Engineer: The target is an AAA domain-containing protein from Mycobacteriales: MAFGGTRKKDEIAQLADRVRQPIRNDFRVAVLSLKGGVGKTTVTVGLGSALASLRGDRVIAVDANPDLGTLARRIPAQTASTVRDLLQDEHLERYMDVRKHTSQAPSRLEVLASERDPAISEAFTEDEYLQVIEILENHYNMILTDCGTGLVQSAMAGVMKSATALVLVTSPALDGAQSAVATLDWLVAHGYEQIARETVVVIAASKTRNAPVDVNMLREYFLGRTRAVQIIPYDEHLAIGGFIDLNEMKPATRSAFLELAATMVQPFAIQPPPAYYGGPFGGMPPQGAPMPGAPMQAQPQGVPMQAPQQGPQVPQV

The starting design is a 64-residue minibinder: MTKEEKLEFLKELYEANMDAFFKALNEMAKNGSATKEEKQFVFDLYDETNKAIILTYDKVLALQ

Co-folded model of the target and the binder:
Amino acid sequence: MAFGGTRKKDEIAQLADRVRQPIRNDFRVAVLSLKGGVGKTTVTVGLGSALASLRGDRVIAVDANPDLGTLARRIPAQTASTVRDLLQDEHLERYMDVRKHTSQAPSRLEVLASERDPAISEAFTEDEYLQVIEILENHYNMILTDCGTGLVQSAMAGVMKSATALVLVTSPALDGAQSAVATLDWLVAHGYEQIARETVVVIAASKTRNAPVDVNMLREYFLGRTRAVQIIPYDEHLAIGGFIDLNEMKPATRSAFLELAATMVQPFAIQPPPAYYGGPFGGMPPQGAPMPGAPMQAQPQGVPMQAPQQGPQVPQV
Amino acid sequence: MTKEEKLEFLKELYEANMDAFFKALNEMAKNGSATKEEKQFVFDLYDETNKAIILTYDKVLALQ
């Protein structure tokens, strides 16, 4: 991606380097919102595409929506297979056995679709979700989950047990903004306050000029309660609702997803940022992994709270 | 009050607190001169009040 000027290229190159950092094998990000239509699936695909296009790692997005999720519609389909089909397959030993159930975008992001048949579209249970994650973590270094829009206990309980980072998607429309605040309130009240403090909020801008919520004030509120806030500008390519392609985005939108990707990677870095940043945060507990870049680690990540923690163990960049 | 009436009251109180919060955000943004301390007071008041409402809602919900 080129954005003119030598200084602009240096800034983009530094962001790309941050995205490419070696990471631990427990990168499991849940993308949430309480309200539909705020851009949750768009953020999932945009973030996943940025990660997959810049890194050599295998990156997968899983559709965990109980209401006929649309994640798979945002990339060119290569298979009609779903999460349910993956769970019913008795021959999942090699990456290629799993790969036949996914579709891969030009960015190299893979997508595992939700069930499409309304007659058999049942709620994704906690155990089923955890089984999916157990299968995927053997073959994918980075797992994104596109969550349902409710705080329902079925698959969401499993997501909250396995996720090591959260992205909370909102919009500057009043009802979207109120819903995002309500989501954060729920997390804090229900014993997820550590995860809430490490959450990254994404404000997906809309075309509406009459947004009653001041974006800067909302950003200030979220920054006091979460790790970071990323604004994704309005982009017609994203608004159309078709396939998402990084190369079709405006430069500002691509840069915003690059920034988001760098933000999401940093707590998982195996080596801390360069010494001029001063942070002692390798934040995450050591993994027992024998070699960097090896095929999927068999060793479980174990604790969903492996994301950066507060105090000396948490990056403050 | 019945369980259902208590839950509805708490839901309405939560919604009213949320509305007041966003009204305060808009007023501070309109004035443009709110200090860091004034913003933090509004943020803290909302967070503490809202936490109390949600915890009370959960306690009522858990009753027989």
């Amino acid at each position: 991606m080129a954005f003119g000027g030598t200084r602009k290229k240096d800034e983009i190159a530094q962001l790309a380097d941050r995205v490419r950092q070696p990471i631990r094998n427990d990168f499991r990000v849940a993308v949430l919102s309480l309200k539909g239509g705020v851009g949750k699936t768009t953020v999932t695909v945009g973030l996943g595409s940025a990660l997959a296009s810049l890194r050599g790692d295998r990156v997968i997005a899983v559709d965990a929506n109980p209401d006929l999720g649309t994640l798979a519609r945002r990339i060119p389909a290569q298979t009609a297979s779903t999460v349910r089909d993956l769970l019913q397959d008795e021959h999942l030993e090699r990456y290629m056995d799993v790969r036949k159930h996914t579709s891969q975008a030009p960015s190299r992001l893979e997508v595992l679709a939700s069930e499409r048949d309304p007659a058999i579209s049942e709620a994704f249970t906690e155990d089923e979700y955890l089984q999916v994650i157990e299968i995927l973590e053997n073959h994918y270094n980075m797992i994104l989950t596109d969550c349902g829009t409710g705080l329902v206990q079925s698959a969401m309980a499993g997501v909250m047990k396995s996720a090591t980072a959260l992205v909370l998607v909102t919009s500057p429309a009043l009802d979207g903004a109120q819903s995002a605040v309500a989501t954060l309130d729920w997390l804090v009240a229900h014993g997820y306050e550590q995860i809430a403090r490490e959450t990254v909020v994404v404000i997906a801008a809309s075309k509406t000029r009459n947004a009653p919520v001041d974006v800067n004030m909302l950003r200030e509120y979220f920054l006091g309660r979460t790790r970071a806030v990323q604004i994704i500008p309005y982009d017609e390519h994203l608004a159309i609702g078709g396939f998402i392609d990084l190369n079709e985005m405006k430069p500002a939108t691509r840069s915003a997803f690059l920034e988001l990707a760098a933000t999401m990677v940093q707590p998982f870095a195996i080596q801390p940022p360069p010494a001029y940043y001063g942070g002692p945060f390798g934040g995450m507990p050591p993994q027992g992994a024998p070699m960097p870049g090896a095929p999927m680690q068999a060793q479980p990540q174990g604790v969903p709270m492996q994301a950066p923690q507060q105090g000396p163990q948490v990056p403050q960049v | 009050m019945t369980k259902e009436e208590k839950l509805e009251f708490l839901k309405e109180l939560y919604e009213a607190n949320m509305d007041a919060f966003f009204k305060a955000l808009n007023e501070m943004a309109k004035n443009g001169s709110a200090t860091k301390e004034e913003k933090q007071f509004v943020f803290d008041l909302y967070d503490e009040t809202n936490k109390a409402i949600i915890l009370t809602y959960d306690k009522v919900l858990a009753l027989q």

Analyst: Every structure and outcome here is a computed prediction, with no lab measurement behind it.

Engineer: With the starting design as the reference, should the binder's Asp47Leu variant bind worse?

Analyst: Yes, it is predicted to bind worse. Asp47, on the binder's second helix, forms a salt bridge with the target's Arg225 and a hydrogen bond with its Tyr221. Leucine still rests against Arg225 but can make neither bond. That loss probably outweighs the packing gained further along the helix.

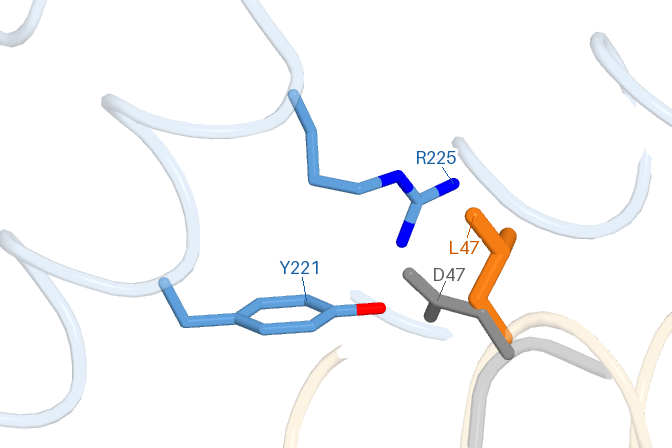
Asp47Leu is shown with the old side chain in gray, the new one in orange, and the target's Tyr221 and Arg225 in blue. Throughout, dashed lines are the polar contacts of just the one model drawn; the discussion ignores those that don't recur across predictions.

Engineer: Is binding stronger or weaker with Phe21Ile?

Analyst: Weaker, in the prediction. Phe21, on the binder's first helix, lies against the target's Tyr221, which the shorter isoleucine hardly reaches. The binder's Tyr46 also loses its contacts with target Val181 and Asp185, so the ring may help seat the second helix too.

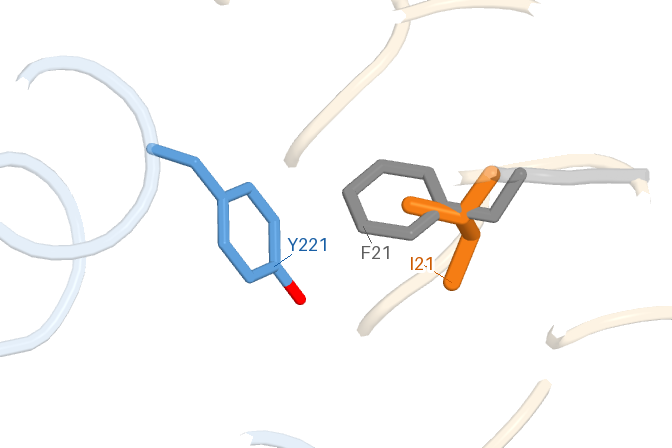
Phe21Ile is shown beside the target's Tyr221.

Engineer: Is the target held less tightly after Phe22Val?

Analyst: Yes, far less tightly, as modelled. From the first helix, Phe22 reaches into a largely hydrophobic patch formed by the target's Leu174, Ala177, Gln178, Val181, Val213 and Leu218. Valine keeps only Leu174 and Val213. Being nonpolar is apparently not enough without the bulk to fill this site.

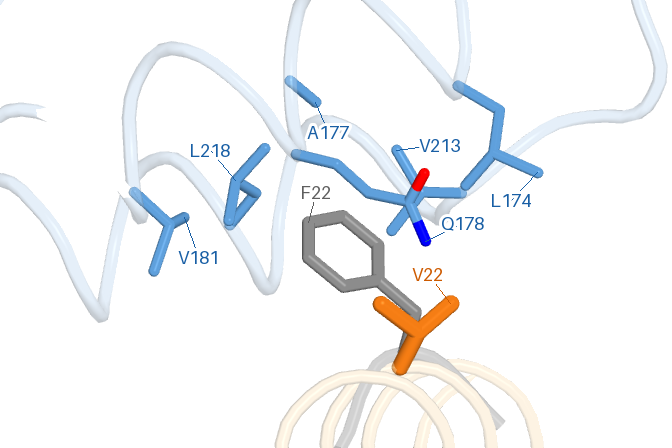
Phe22Val is shown among the target's Leu174, Ala177, Gln178, Val181, Val213 and Leu218.

Engineer: Does Met28Trp improve binding over the reference?

Analyst: No, predicted binding declines. Met28, on the first helix, sits against the target's Met217, and tryptophan does the same. A backbone hydrogen bond even appears between binder Phe43 and target Arg225, so the contacts don't explain the decline.

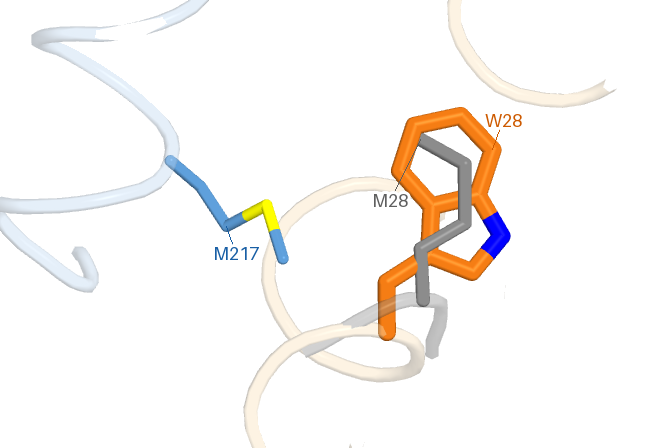
Met28Trp is shown by the target's Met217, with the old binder laid onto the new pose.

Engineer: What does Met18Gln do to binding strength?

Analyst: Computed strength decreases. Met18, on the first helix, lies across the target's Gln178, Val181 and Ala182. Glutamine stays against Gln178 and hydrogen-bonds to its backbone, but gives up Val181 and Ala182. The new bond seems a poor exchange for covering those nonpolar side chains.

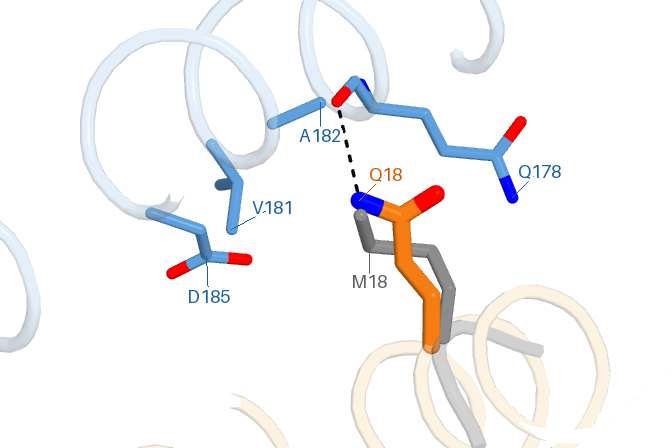
Met18Gln is shown with the target's Gln178, Val181, Ala182 and Asp185.

Engineer: Does Phe22Ser damage binding?

Analyst: It does, and the predicted loss is large. Small, polar serine only grazes the target's Leu174, Gln178 and Val213, leaving the phenylalanine's site mostly empty. As with valine, the binder's Asn26 gains a hydrogen bond to the backbone of target Asp214, which evidently cannot replace the buried ring.

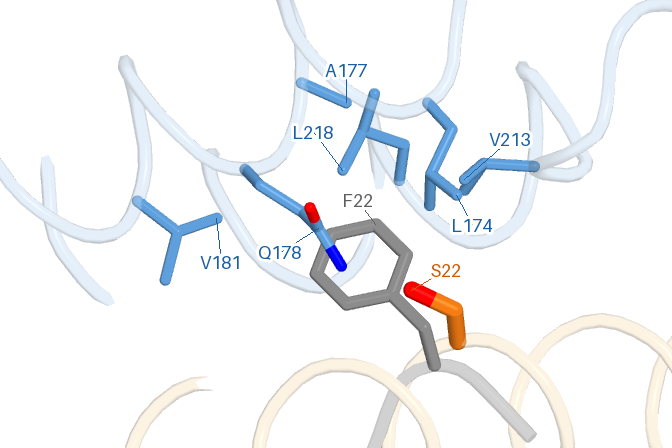
Phe22Ser is shown among the target's Leu174, Ala177, Gln178, Val181, Val213 and Leu218.

Engineer: Should the Glu15Lys variant bind worse than the reference, which is still the starting design?

Analyst: No, it is expected to bind better, and it becomes the reference. Neither side chain at this first-helix position keeps a lasting contact with the target, though the binder's Lys51 now meets target Val188. Swapping a negative charge for a positive one might suit a site with several acidic residues, but no direct contact explains the gain.

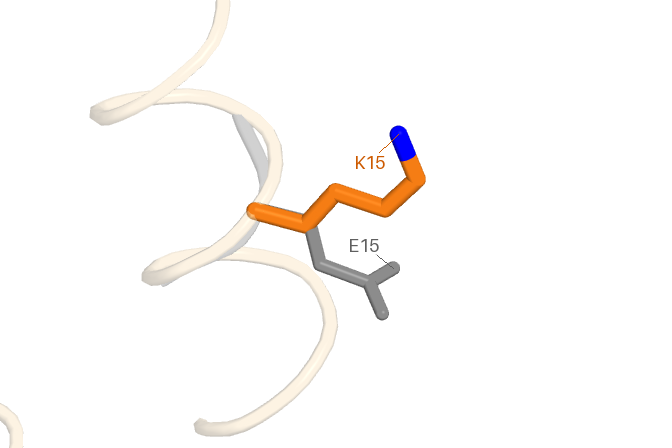
Glu15Lys is shown with no target residue close enough to be drawn.

Engineer: With Lys51Leu added, is binding stronger or weaker?

Analyst: Stronger, by prediction, so the reference now carries Glu15Lys and Lys51Leu. Lysine at this second-helix position touches the target's Val188, whereas leucine covers both Val188 and Ala189. A hydrophobic side chain plausibly suits that nonpolar surface better than a charged one. The binder's Tyr14 and Phe43 also gain packing, against target Ala182 and Met217 respectively.

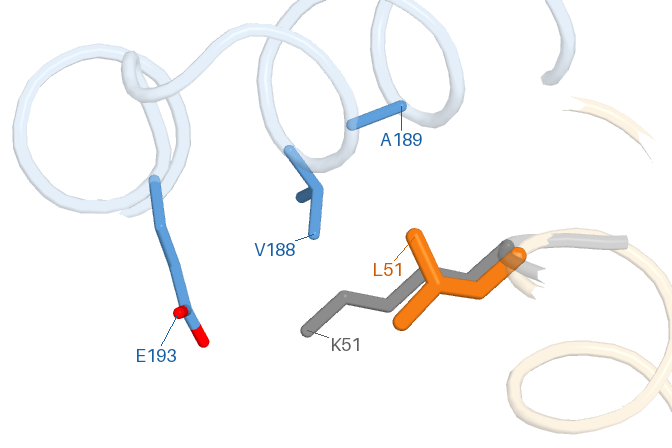
Lys51Leu is shown with the target's Val188, Ala189 and Glu193.

Engineer: Is the target bound less tightly after Ala29Gly?

Analyst: No, about as tightly in the prediction, and the reference stays as it is. Ala29, on the first helix, rests on the target's Asp214, while glycine only brushes Asp214 and Met217. The binder's Asn26 gains a hydrogen bond to the Asp214 backbone. Either the methyl group matters little or that bond may offset its loss.

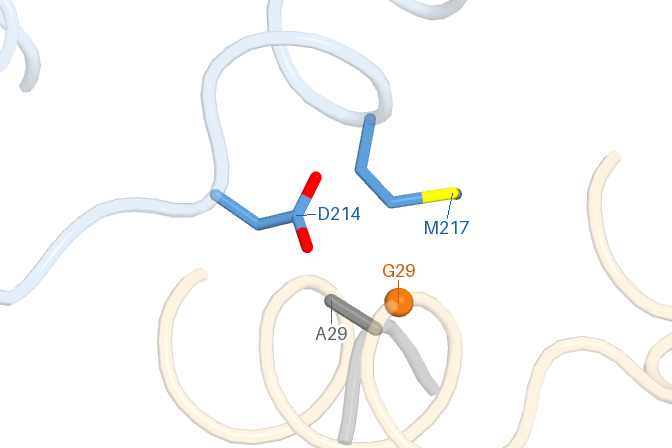
Ala29Gly is shown near the target's Asp214 and Met217.

Engineer: Does the Asp19Leu variant improve on the reference?

Analyst: No, modelled binding declines. Asp19, on the first helix, hydrogen-bonds to the target's Gln178. Leucine trades that bond for contact with target Leu174, and the binder's Phe22 loses touch with target Leu218. The polar link may help hold the helix where Phe22 fits best.

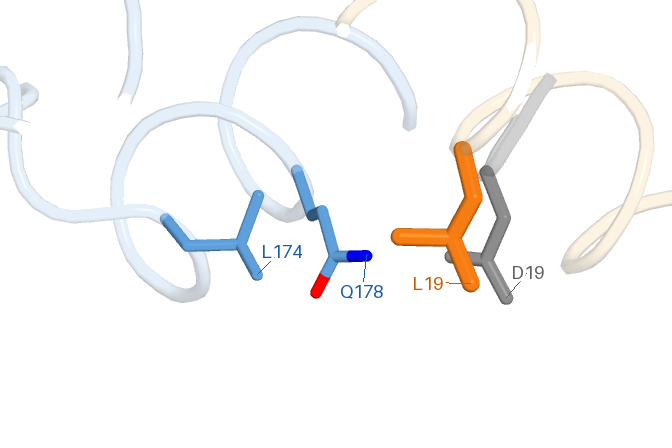
Asp19Leu is shown with the target's Leu174 and Gln178.

Engineer: How does Met28Trp affect binding strength now that the reference has Lys15 and Leu51?

Analyst: Predicted strength decreases again. Tryptophan keeps methionine's contact with the target's Met217, but this time binder Phe43 comes away from Met217, and binder Tyr46 loses its packing and hydrogen bond with target Asp185. Those side effects differ from the earlier ones, so the shared cause may simply be that a rigid, bulky ring fits less well than a flexible chain.

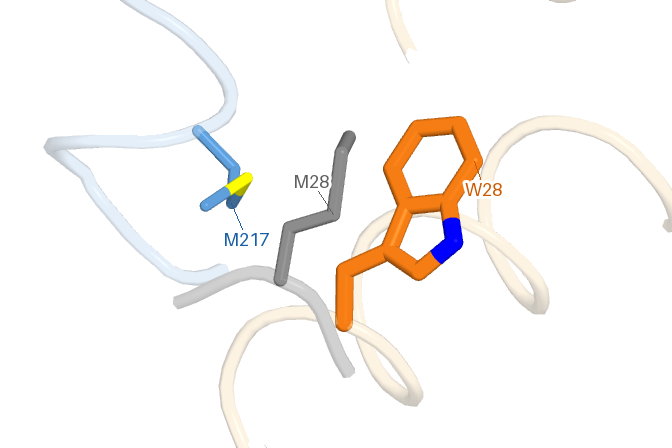
Met28Trp is shown beside the target's Met217.

Engineer: Does Met18Phe harm binding?

Analyst: It does; computed binding suffers badly. Compared with methionine, the ring keeps the target's Gln178 and Val181, leaves Ala182, and reaches Leu174 and Ala177, which the binder's Phe22 already covers. Phe22 loses its hold on Gln178 and Val181, and binder Asp19 loses its hydrogen bond to Gln178. The two rings appear to compete for the same space.

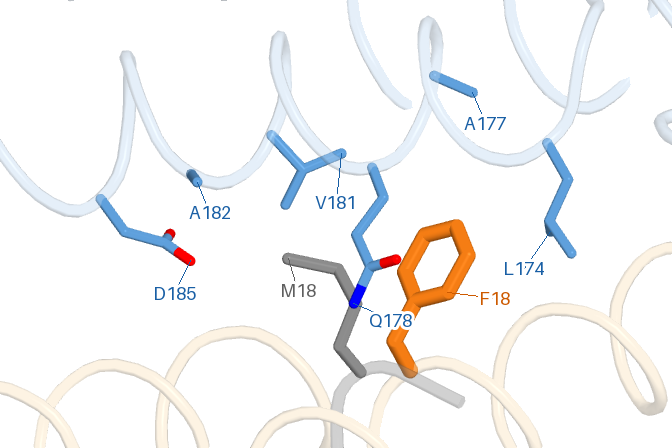
Met18Phe is shown among the target's Leu174, Ala177, Gln178, Val181, Ala182 and Asp185.

Engineer: Should the Leu25Met variant bind worse than the reference?

Analyst: No, it is predicted to bind about the same, and leucine stays. Both side chains lie against the target's Met217 from the first helix, and no other contact changes. Either of these similarly sized hydrophobic residues seems to serve.

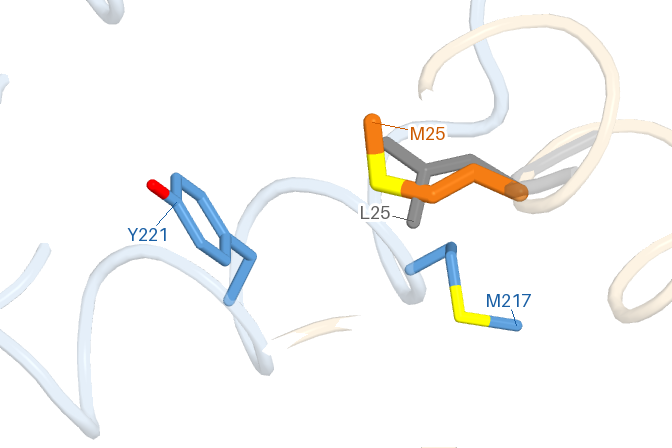
Leu25Met is shown with the target's Met217 and Tyr221.

Engineer: Does Glu38Asp make binding stronger or weaker?

Analyst: Neither; it is about equal as modelled, so the mutation is not kept. This second-helix position keeps its charge and has no persistent target contact in either form. The binder's Phe43 slips off target Met217, which suggests that this contact alone is not decisive.

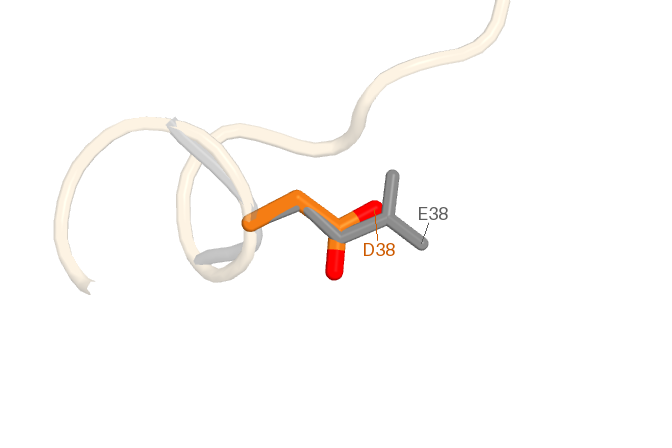
Glu38Asp is shown with no target residue near enough to be drawn.

Engineer: Is the target held less tightly after Leu55Trp?

Analyst: Yes, less tightly, according to the prediction. Leu55, on the second helix, just skims the target's Ala189, and tryptophan finds no stable contact at all. Binder Phe43 again leaves target Met217, but that also happens harmlessly with Glu38Asp, so the contacts give no clear explanation.

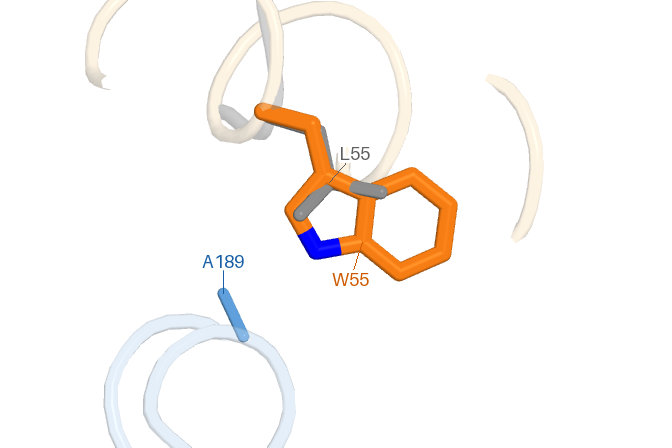
Leu55Trp is shown near the target's Ala189.

Engineer: Does Tyr14His improve binding?

Analyst: No, predicted binding declines. Tyr14, on the first helix, leans on the target's Ala182 and hydrogen-bonds to its Asp185. Histidine maintains neither contact. It can form hydrogen bonds, but is probably too short to reach as far as the tyrosine hydroxyl.

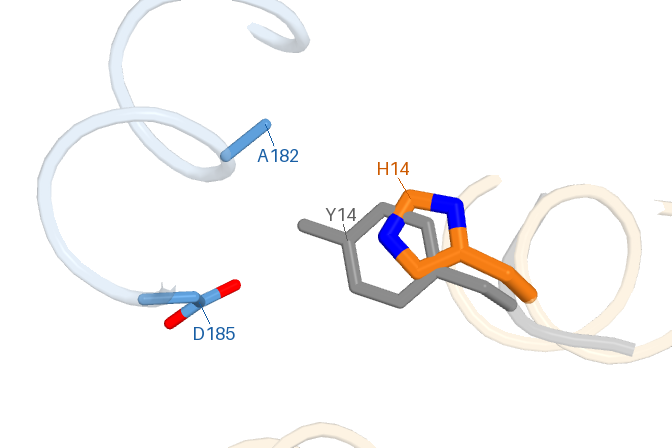
Tyr14His is shown with the target's Ala182 and Asp185.

Engineer: What is the effect of Asn50Ala on binding strength?

Analyst: Computed strength increases, and this variant becomes the reference. Asn50, on the second helix, hydrogen-bonds to the target's Asp185 in the starting design, but with Lys15 and Leu51 in place it makes only glancing contact, as does alanine. The contacts at this position therefore don't explain the gain. Alanine favors helices more than asparagine does, and removing an underused polar group may also help.

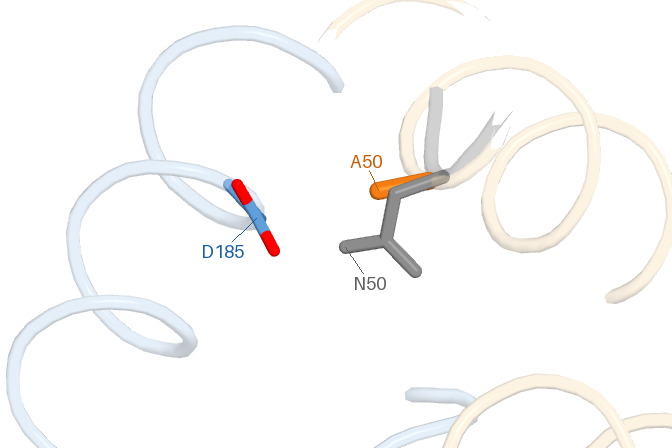
Asn50Ala is shown by the target's Asp185, with the old binder laid onto the new pose.

Engineer: Which design ranks best overall?

Analyst: The one combining Glu15Lys, Lys51Leu and Asn50Ala. It is predicted to bind far better than the starting design, and its interface is modelled with confidence. Its sequence is: MTKEEKLEFLKELYKANMDAFFKALNEMAKNGSATKEEKQFVFDLYDETALAIILTYDKVLALQ

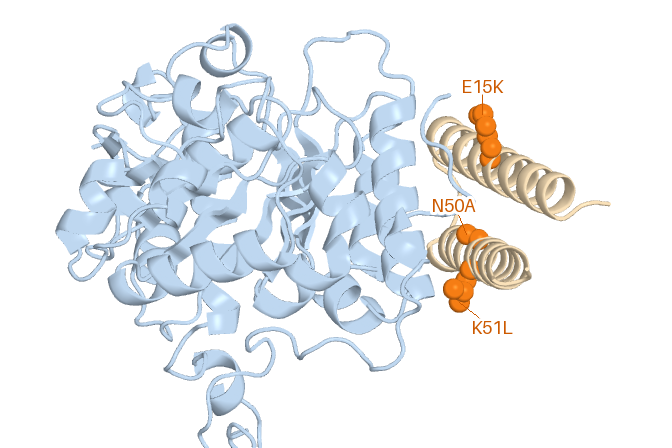
The whole final complex is shown with the target in pale blue, the binder in pale orange, and the side chains that differ from the start as orange spheres.

Engineer: What does this target want from a binder?

Analyst: The predictions favor a closely fitted hydrophobic center. On the binder's first helix, that means a large ring, Phe22, in the patch around target Leu174, Val181 and Val213, with flexible Met18 beside it and aromatic Phe21 against target Tyr221. Over target Met217, leucine or methionine serves at binder position 25, and methionine is preferred to tryptophan at 28. On the second helix, nonpolar Leu51 suits target Val188 and Ala189.

Around that center, they favor matched polar partners: binder Tyr14 with target Asp185, binder Asp19 with target Gln178, and binder Asp47 with target Tyr221 and Arg225. The best design also pairs binder Lys39, Tyr46 and Asp58 with target Glu220, Asp185 and His190 respectively, though no variant tests those positions. Lysine at binder position 15 and alanine at 50 are favored too, for less certain reasons.

The predictions argue against shrinking the binder's rings at 14, 21 and especially 22, putting glutamine or phenylalanine at 18, replacing the aspartates at 19 and 47 with leucine, or adding tryptophan at 28 or 55.